Mutating a nanobody against 8-oxo-dGTP diphosphatase

The target was 8-oxo-dGTP diphosphatase from the Terrabacteria group, possibly one domain of it: MIKKQINVVGAILINEGKILCAQRGEEKSLAYLWEFPGGKIETGETPRQALKRELSEELLIQVEVAEEIFETTTHNYDFGTVQLTTFICQLKQGSPILTEHIAIKWLEPSKLTSLDWAPADIPAVKKIQQIM

The starting nanobody, numbered sequentially along the chain: QVQLVESGGGLVQAGGSLRLSCTASGRSLSSSAMAWFRQAPGKERDRVSAILGFVSLTWYHDSVKGRFTISRDNAKNTVYLQMNSLKPEDTAVYYCAAFPFGSVTGSEDDYYWGQGTQVTVSS

Predicted starting complex, target first:
């Protein structure tokens, strides 16, 4: 049985020494879990283009996105297989405004494991804590 | 292939300052986590400070917080360690290390290493 694959991007968005963490809402799968903000890659977009678009739409911010992928994770959920590609990002303009997420937190790398992360995001969280 | 060259070590009296430099070739610092490690005689190599080369996210070992500052100049492909209020226990060989984004793990085996520069702090 082959489940649908969902290709998403996520931002490890850094400002003033802290990383933006976003909490999913009740009406979405993985409700109330924390994630790096982002979304699905649309036809015709590069992953970096998708990430810039998603952050502008979801949080009303502009970011600079690193050229290289930070971490790629594949995780099997009941609703499908998610491939999450994360990038280091720097905040360029704006302050996050909630449109789809129910909460955000800016956390130092050492505090990231205080949150309940979506499974697909966990490998990137661990990698950040290992290198920072 | 990434090569790292440290400079700026030397002998300094306690309370003094030194600035270490690490210039990278073969890869942009903006695509790596950069770190300074140090190893004193008879001791294991310890991480002193780290910085993501793309953004301003930094980390410091508790023993150096408030005294050491890590920074970068991406145009020069160089990372710096400003060491103030030096103490005799800061005496060590200091190594620059790079962990490229996209590497599998953050273990020391995945780092690229410089040759090291000696820092000696006299009492």
């Amino acid at each position: 049985m082959i489940k649908k694959q969902i290709n998403v991007v996520g931002a490890i968005l850094i400002n003033e020494g802290k990383i933006l963490c976003a909490q999913r809402g009740e009406e979405k799968s993985l409700a109330y879990l924390w994630e790096f903000p982002g979304g699905k890659i649309e036809t015709g977009e590069t992953p970096r283009q998708a990430l810039k678009r998603e952050l502008s739409e979801e949080l009303l911010i502009q970011v600079e996105v690193a050229e290289e992928i930070f971490e790629t994770t594949t995780h099997n959920y009941d609703f499908g297989t998610v491939q999450l590609t994360t990038f280091i990002c720097q905040l360029k303009q704006g302050s996050p405004i909630l449109t789809e997420h129910i909460a955000i937190k800016w956390l130092e790398p050492s505090k990231l494991t205080s949150l309940d992360w979506a499974p697909a995001d966990i490998p990137a969280v661990k990698k950040i804590q290992q290198i920072m | 292939q990434v090569q790292l060259v440290e400079s700026g070590g030397g002998l300094v009296q306690a309370g003094g300052s030194l600035r270490l430099s690490c210039t990278a070739s073969g890869r942009s610092l903006s695509s790596s986590a950069m770190a300074w490690f140090r190893q004193a005689p008879g001791k294991e190599r310890d991480r002193v400070s780290a910085i993501l080369g793309f953004v301003s996210l930094t980390w410091y070992h508790d023993s150096v917080k408030g005294r050491f500052t890590i920074s970068r100049d991406n145009a020069k492909n160089t990372v710096y360690l400003q060491m103030n209020s030096l103490k005799p226990e800061d005496t060590a060989v200091y190594y620059c290390a790079a962990f490229p984004f996209g590497s599998v793990t953050g273990s020391e085996d995945d780092y690229y290493w410089g040759q090291g520069t000696q820092v000696t702090v006299s009492s």

All structures and binding effects described here were computed, not measured.

Round 1 tried F54M+F99I+Y111K. The binder's Phe54, in CDR2, lay against target Glu64, Val65, Ala66, Ile88 and Cys89; in CDR3, Phe99 met Lys127 and Ile131, and Tyr111 grazed Ile131. With these installed, the binder was predicted to be inferior, and the starting design remained the current lead. Met54 kept only Glu64, Ile99 only Ile131, and Lys111 nothing steady, suggesting too much nonpolar contact was lost.

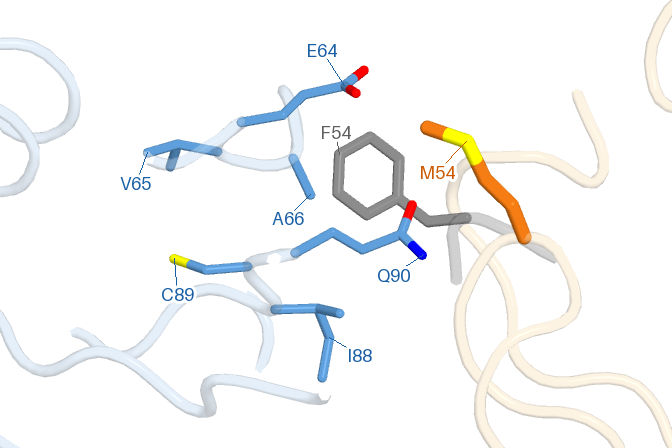
F54M beside target Glu64, Ala66 and Ile88, with the old side chain gray, the new one orange and target residues blue. Throughout, dashed lines are the polar contacts of just the one model drawn; the text follows the consensus of the predictions, so the two can differ.

Round 2 tested S31N+F54M+G106S. Besides Phe54, this changed CDR1's Ser31, which rested on target Glu68, and CDR3's Gly106, which brushed Gln130 and Ile131. Predicted association was strongly disfavored relative to the current lead. Asn31 met Ala66 instead and Ser106 made a backbone hydrogen bond to Gln130, but Met54 again missed Ile88, perhaps too flexible to replace the ring.

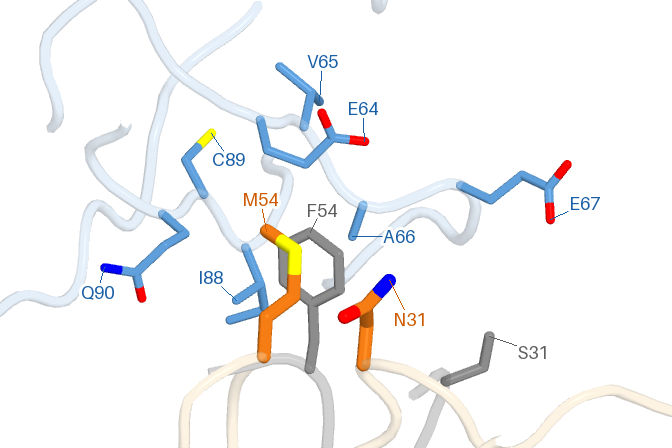
F54M and S31N near target Glu64, Ala66 and Ile88.

Round 3 brought V55G+G102S+T105P. The binder's Val55 touched target Ile14, Ile88 and Gln90, Gly102 skimmed Ile69, Phe70 and Lys127, and Thr105 had no steady partner. Against the current lead, this variant was predicted to bind tighter, and it took over. Gly55 lost valine's contacts, but neighboring Ser56 gained a main-chain hydrogen bond with target Gly17. Pro105 settled on Lys127 and Gln130, and Phe101's backbone bonded to Glu68. Glycine's freedom and proline's rigidity may both have helped seat the loops.

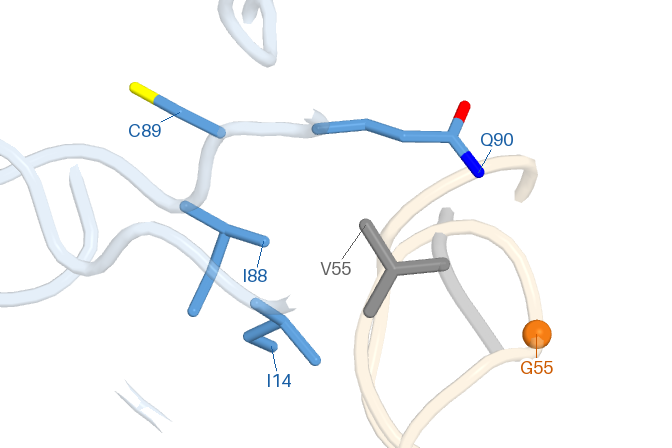
V55G beside target Ile14, Ile88 and Gln90.

Round 4 made F54L+F99L+S103A. The binder's Phe54 now covered target Glu64, Ala66, Ile88, Cys89 and Gln90, Phe99 touched Ile131, and Ser103 was free. The result was an inferior binder by prediction. Leu99 held Ile131, but Leu54 reached only Glu64 and Gln90, and the backbone bonds to Gly17 and Glu68 disappeared, which plausibly outweighed a salt bridge gained between binder Arg27 and Glu68.

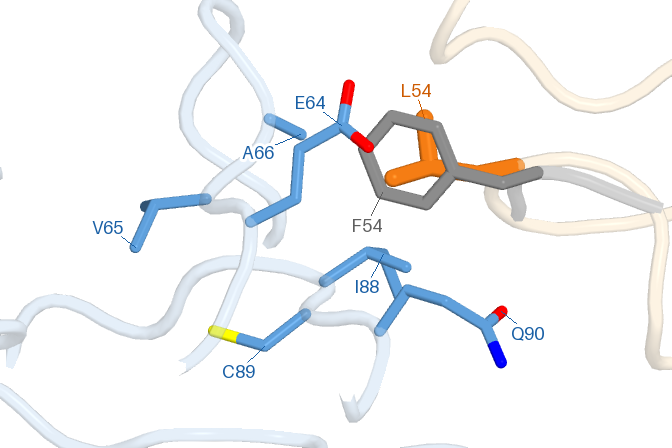
F54L beside target Glu64, Ile88 and Gln90.

Round 5 introduced S31A+G53R+F101W. The binder's Ser31 grazed target Ala66, and Gly53 grazed Ile14 and Ile88. Phe101 lay among Glu68, Ile69, Phe70, Ile88 and Ile131, its backbone bonded to Glu68 and Lys127. Modelled association was heavily disfavored, and no reliable pose emerged. Arginine or tryptophan may have crowded the nonpolar surface around Ile88.

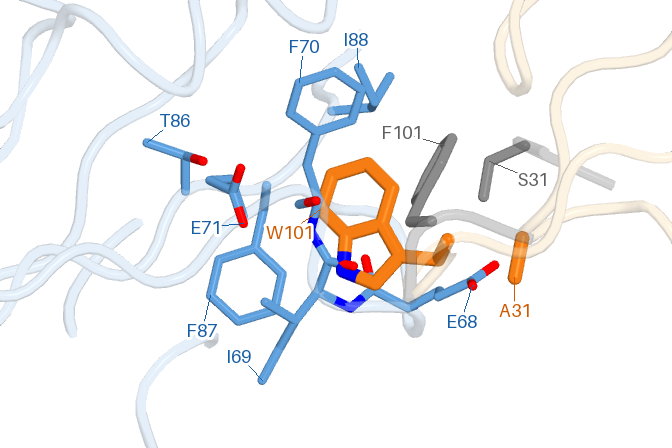
F101W and S31A, laid onto the earlier design's pose, near target Glu68, Phe70 and Ile88.

Round 6 combined F99L+S103A+V104P in CDR3. Of the old residues, only Phe99 had a steady partner, target Ile131. The variant was predicted to bind tighter and became the current lead. None of the new residues touched the target steadily, though binder Leu52 gained Phe70, so contacts explain little. Pro104 may have stiffened the loop, but the comparison with round 4 does not isolate it, since position 54 also differed.

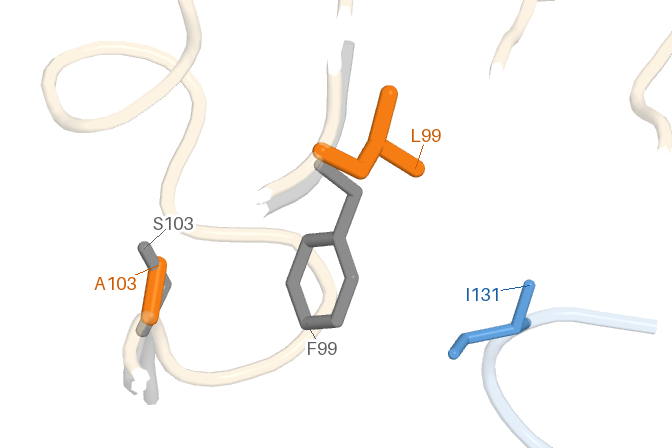
F99L and S103A with target Ile131.

Round 7 tried L99F+S102G+A103R. The binder's Leu99 and Ala103 had no steady contacts, and Ser102 just reached target Glu68. With these mutations, the binder was predicted to be far inferior. Phe99 recovered Ile131, but Phe101 lost Ile88 and its bond to Glu68. Gly102 may have loosened the loop, while Arg103 brought a positive charge near the target's Lys127.

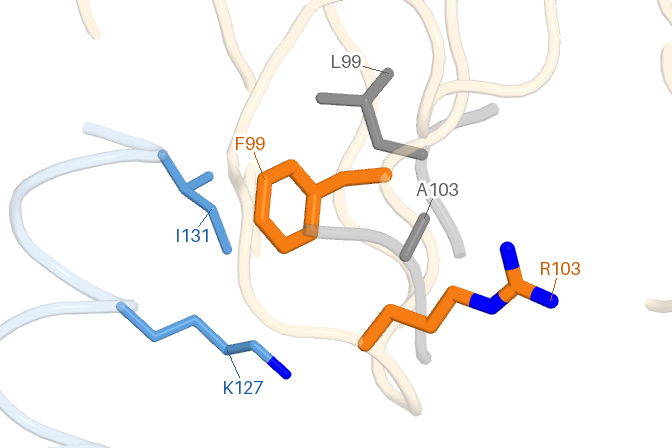
L99F and A103R near target Lys127 and Ile131.

Round 8 tested S32R+F101R+P105L. The binder's Ser32 brushed target Glu68, Pro105 rested on Gln130, and Phe101 spanned Glu68, Ile69, Phe70 and Ile88. Computed association fell far below the current lead's. Arg32 formed a salt bridge with Glu68 and Leu105 touched Lys127 and Gln130, but Arg101 retained only Glu68. A new ion pair apparently could not pay for uncovering the hydrophobic patch.

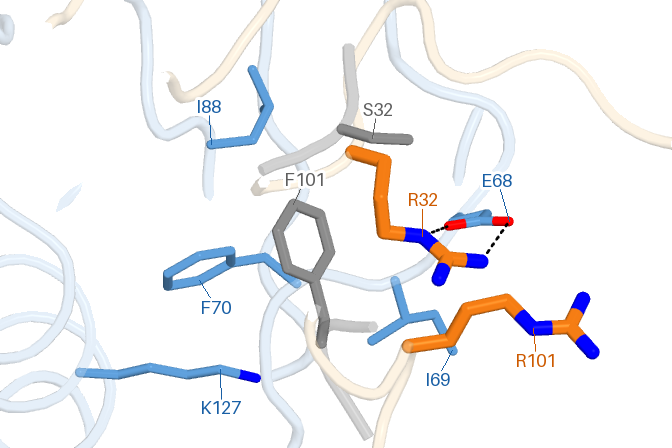
F101R and S32R near target Glu68, Phe70 and Ile88.

Round 9 made R27L+F54W+F101Y+S102D. The binder's Arg27 was salt-bridged to target Glu68, Ser102 grazed that glutamate, and Phe54 and Phe101 both leaned on Ile88. This variant was predicted to bind much more weakly. Trp54 kept its patch and Tyr101 kept Phe70 and Ile88, but Leu27, Tyr101 and Asp102 all lacked contact with Glu68. Removing a positive charge and adding a negative one near that glutamate probably hurt.

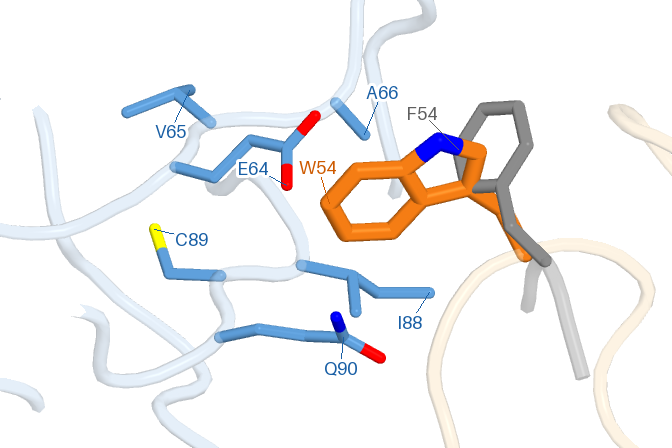
F54W, with the old binder laid onto the new pose, beside target Glu64, Ala66 and Ile88.

Round 10 brought L52R+P100L+P105L. The binder's Leu52 sat against target Phe70, Ile88 and Met132, Pro100 skimmed Glu68, and Pro105 touched Gln130. The prediction was a far inferior binder, with no dependable placement on the target. Pushing a charge among nonpolar side chains is a likely cause, though CDR3 also lost the restraint of both replaced prolines.

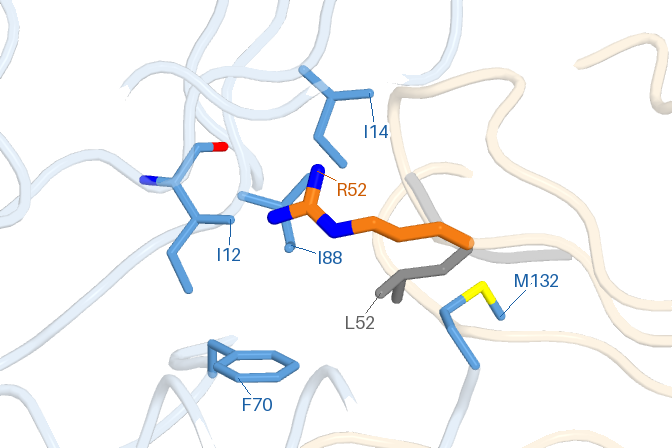
L52R, laid onto the earlier design's pose, among target Phe70, Ile88 and Met132.

Round 11 introduced I51M+L52W+F101K. The binder's Ile51 only brushed target Met132, whereas Leu52 and Phe101 shared Phe70 and Ile88. Predicted association was strongly disfavored, and the model could not settle on a pose. Tryptophan may have been too bulky there, and lysine is a poor partner for hydrophobic residues.

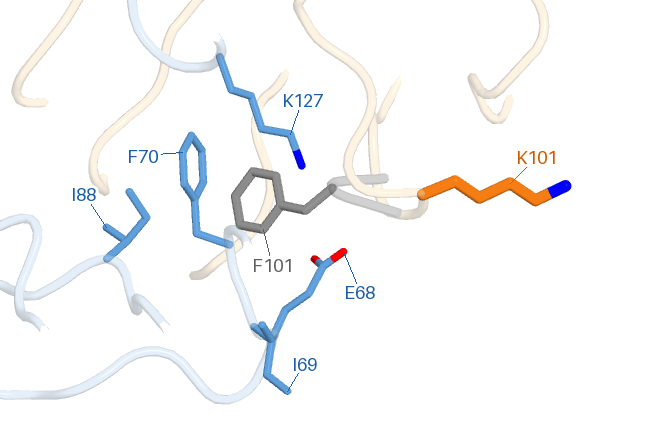
F101K, laid onto the earlier design's pose, near target Glu68, Phe70 and Ile88.

Round 12 combined S31D+A33V+F54L+S56G. The binder's Ser31 touched target Ala66, Ala33 touched Ile131, Phe54 covered its usual patch, and Ser56 met Ile14 and bonded to Gly17. The variant was predicted to bind tighter and became the current lead. Asp31 hydrogen-bonded to the backbone of Glu67 and Glu68, presumably accepting from their amides despite the acidic surroundings. Val33 kept Ile131, and Leu54, unlike in round 4, covered the whole patch, including Val65. Gly56 gave up serine's contacts, but the Gly55 backbone and framework Arg72 now bonded to target Gln90. The leucine's fit therefore seemed to depend on its neighbors.

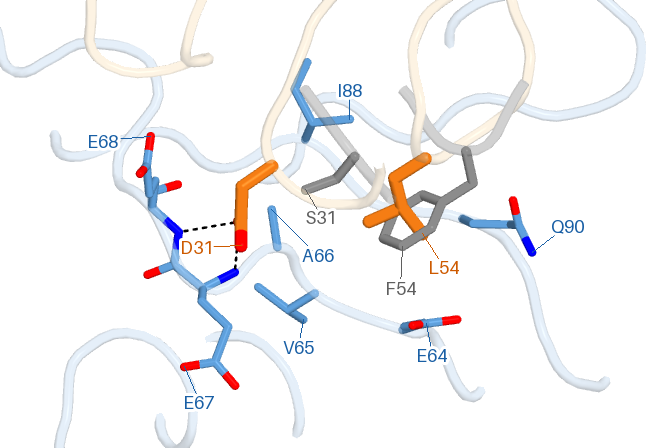
F54L and S31D near target Glu64, Glu67, Glu68 and Ile88.

Round 13 tried D31A+L54I+A103L. The binder's Asp31 held the target backbone, Leu54 filled its patch, and Ala103's backbone by now bonded to Lys127. With these installed, the binder was expected to be far inferior. Ala31 could not make aspartate's hydrogen bonds, Leu103 only grazed Lys127, and Ile54 lost Val65, Cys89 and Gln90. The Gly55 and Arg72 bonds to Gln90 went too, perhaps because isoleucine's branch near the backbone shifted CDR2.

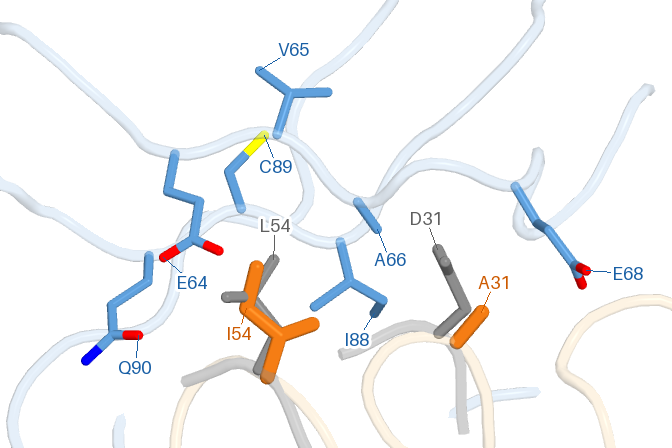
L54I and D31A near target Val65, Glu68, Cys89 and Gln90.

Round 14 tested D31S+S32L+L54F+D110N. This reverted the binder's Asp31 and Leu54, both closely engaged, and changed Ser32 and Asp110, neither with a steady contact. Predicted association was about on par with the current lead, which was kept. Phe54 covered the same target residues as leucine. Ser31 touched Glu68 without aspartate's backbone bonds, and Arg72 released Gln90, so those bonds appeared dispensable, at least with Phe101 newly resting on Glu68.

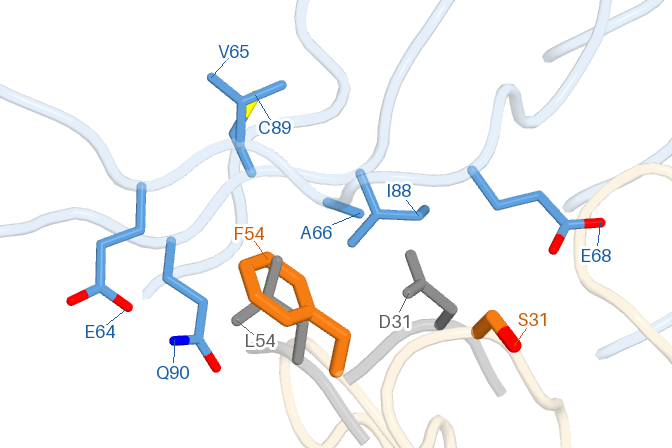
L54F and D31S near target Glu64, Glu68, Ile88 and Gln90.

Round 15 made R27S+L52V+G56M+F101Y. The binder's Arg27 paired with target Glu68, Leu52 touched Ile88 and Met132, Gly56 skimmed Gln90, and Phe101 lay on Ala66 and Ile88. This variant was predicted to bind more weakly. Tyr101 added Glu68 and Phe70, and Met56 restored the main-chain bond with Gly17. The likelier costs were the lost salt bridge, Ser102's lost backbone bond to Glu68, and the shorter Val52 trading Ile88 for Ile14.

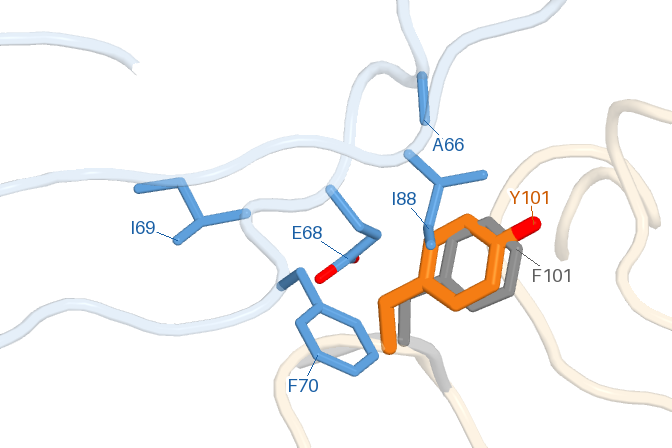
F101Y near target Ala66, Glu68, Phe70 and Ile88.

Round 16 brought L54V+G55A+F101W. The binder's Leu54 and Phe101 shared target Ala66 and Ile88, and Gly55 bonded to Gln90. The model predicted a far inferior binder. Trp101 found room against Phe70 and Ile88 and bonded to Ile69's backbone, but Val54 and Ala55 scarcely reached the target, and the Arg27 salt bridge broke. Valine was probably too short, and alanine may have resisted a turn that glycine allowed.

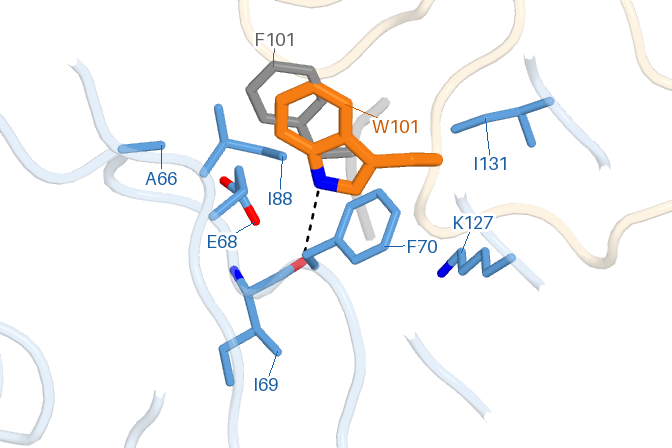
F101W near target Ile69, Phe70 and Ile88.

Round 17 introduced D31L+L52P+L57F. The binder's Asp31 bonded to the backbone of target Glu67 and Glu68, Leu52 touched Ile88 and Met132, and Leu57 nestled among Ile14, Gly17, Pro109 and Met132. Predicted association was strongly disfavored, with no trustworthy pose. Proline could have distorted CDR2 and phenylalanine overfilled its site, but the effects cannot be separated.

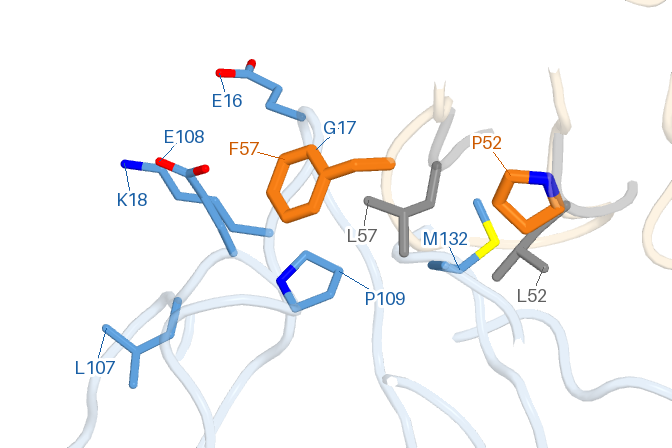
L57F and L52P, laid onto the earlier design's pose, near target Gly17, Pro109 and Met132.

The best design was that of round 12, carrying S31D+A33V+F54L+V55G+S56G+F99L+G102S+S103A+V104P+T105P. It was predicted to bind far better than the start, with a confidently modelled interface.

Its sequence: QVQLVESGGGLVQAGGSLRLSCTASGRSLSDSVMAWFRQAPGKERDRVSAILGLGGLTWYHDSVKGRFTISRDNAKNTVYLQMNSLKPEDTAVYYCAALPFSAPPGSEDDYYWGQGTQVTVSS

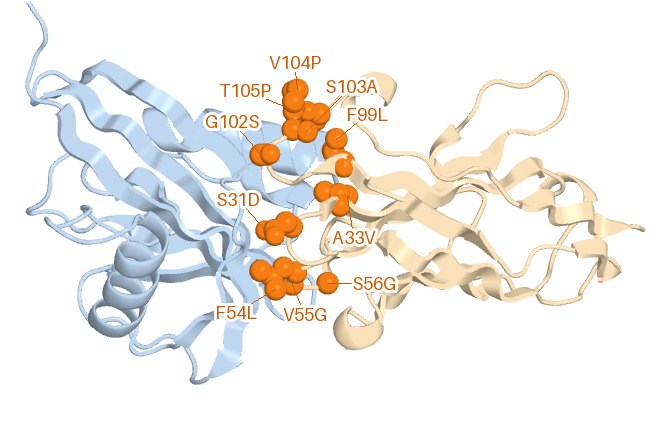
The final complex, with the target pale blue, the binder pale orange and side chains that differ from the start as orange spheres.

For this target, the predictions favor hydrophobic cover over Ile88, Ile131 and Met132, edged with hydrogen bonds. On the binder, that means leucine at 52 and 57, leucine or phenylalanine at 54, and phenylalanine at 101, with Trp59 on Met132 and Val33 and Leu99 on Ile131. Around the target's Glu68 they favor the Arg27 salt bridge, a hydrogen-bonding Ser102, and aspartate or serine at 31. They also favor glycine at 55, whose backbone reaches Gln90, and a proline-rich CDR3, with a small residue at 103 beside Lys127 and Pro105 against Lys127, Gln130 and Ile131.

Since mutations always came in groups, the cautions are inferences. The predictions argue against charged side chains at 52 or 101, larger rings at 101, methionine, isoleucine or valine at 54, bulk at 103, and giving up Arg27.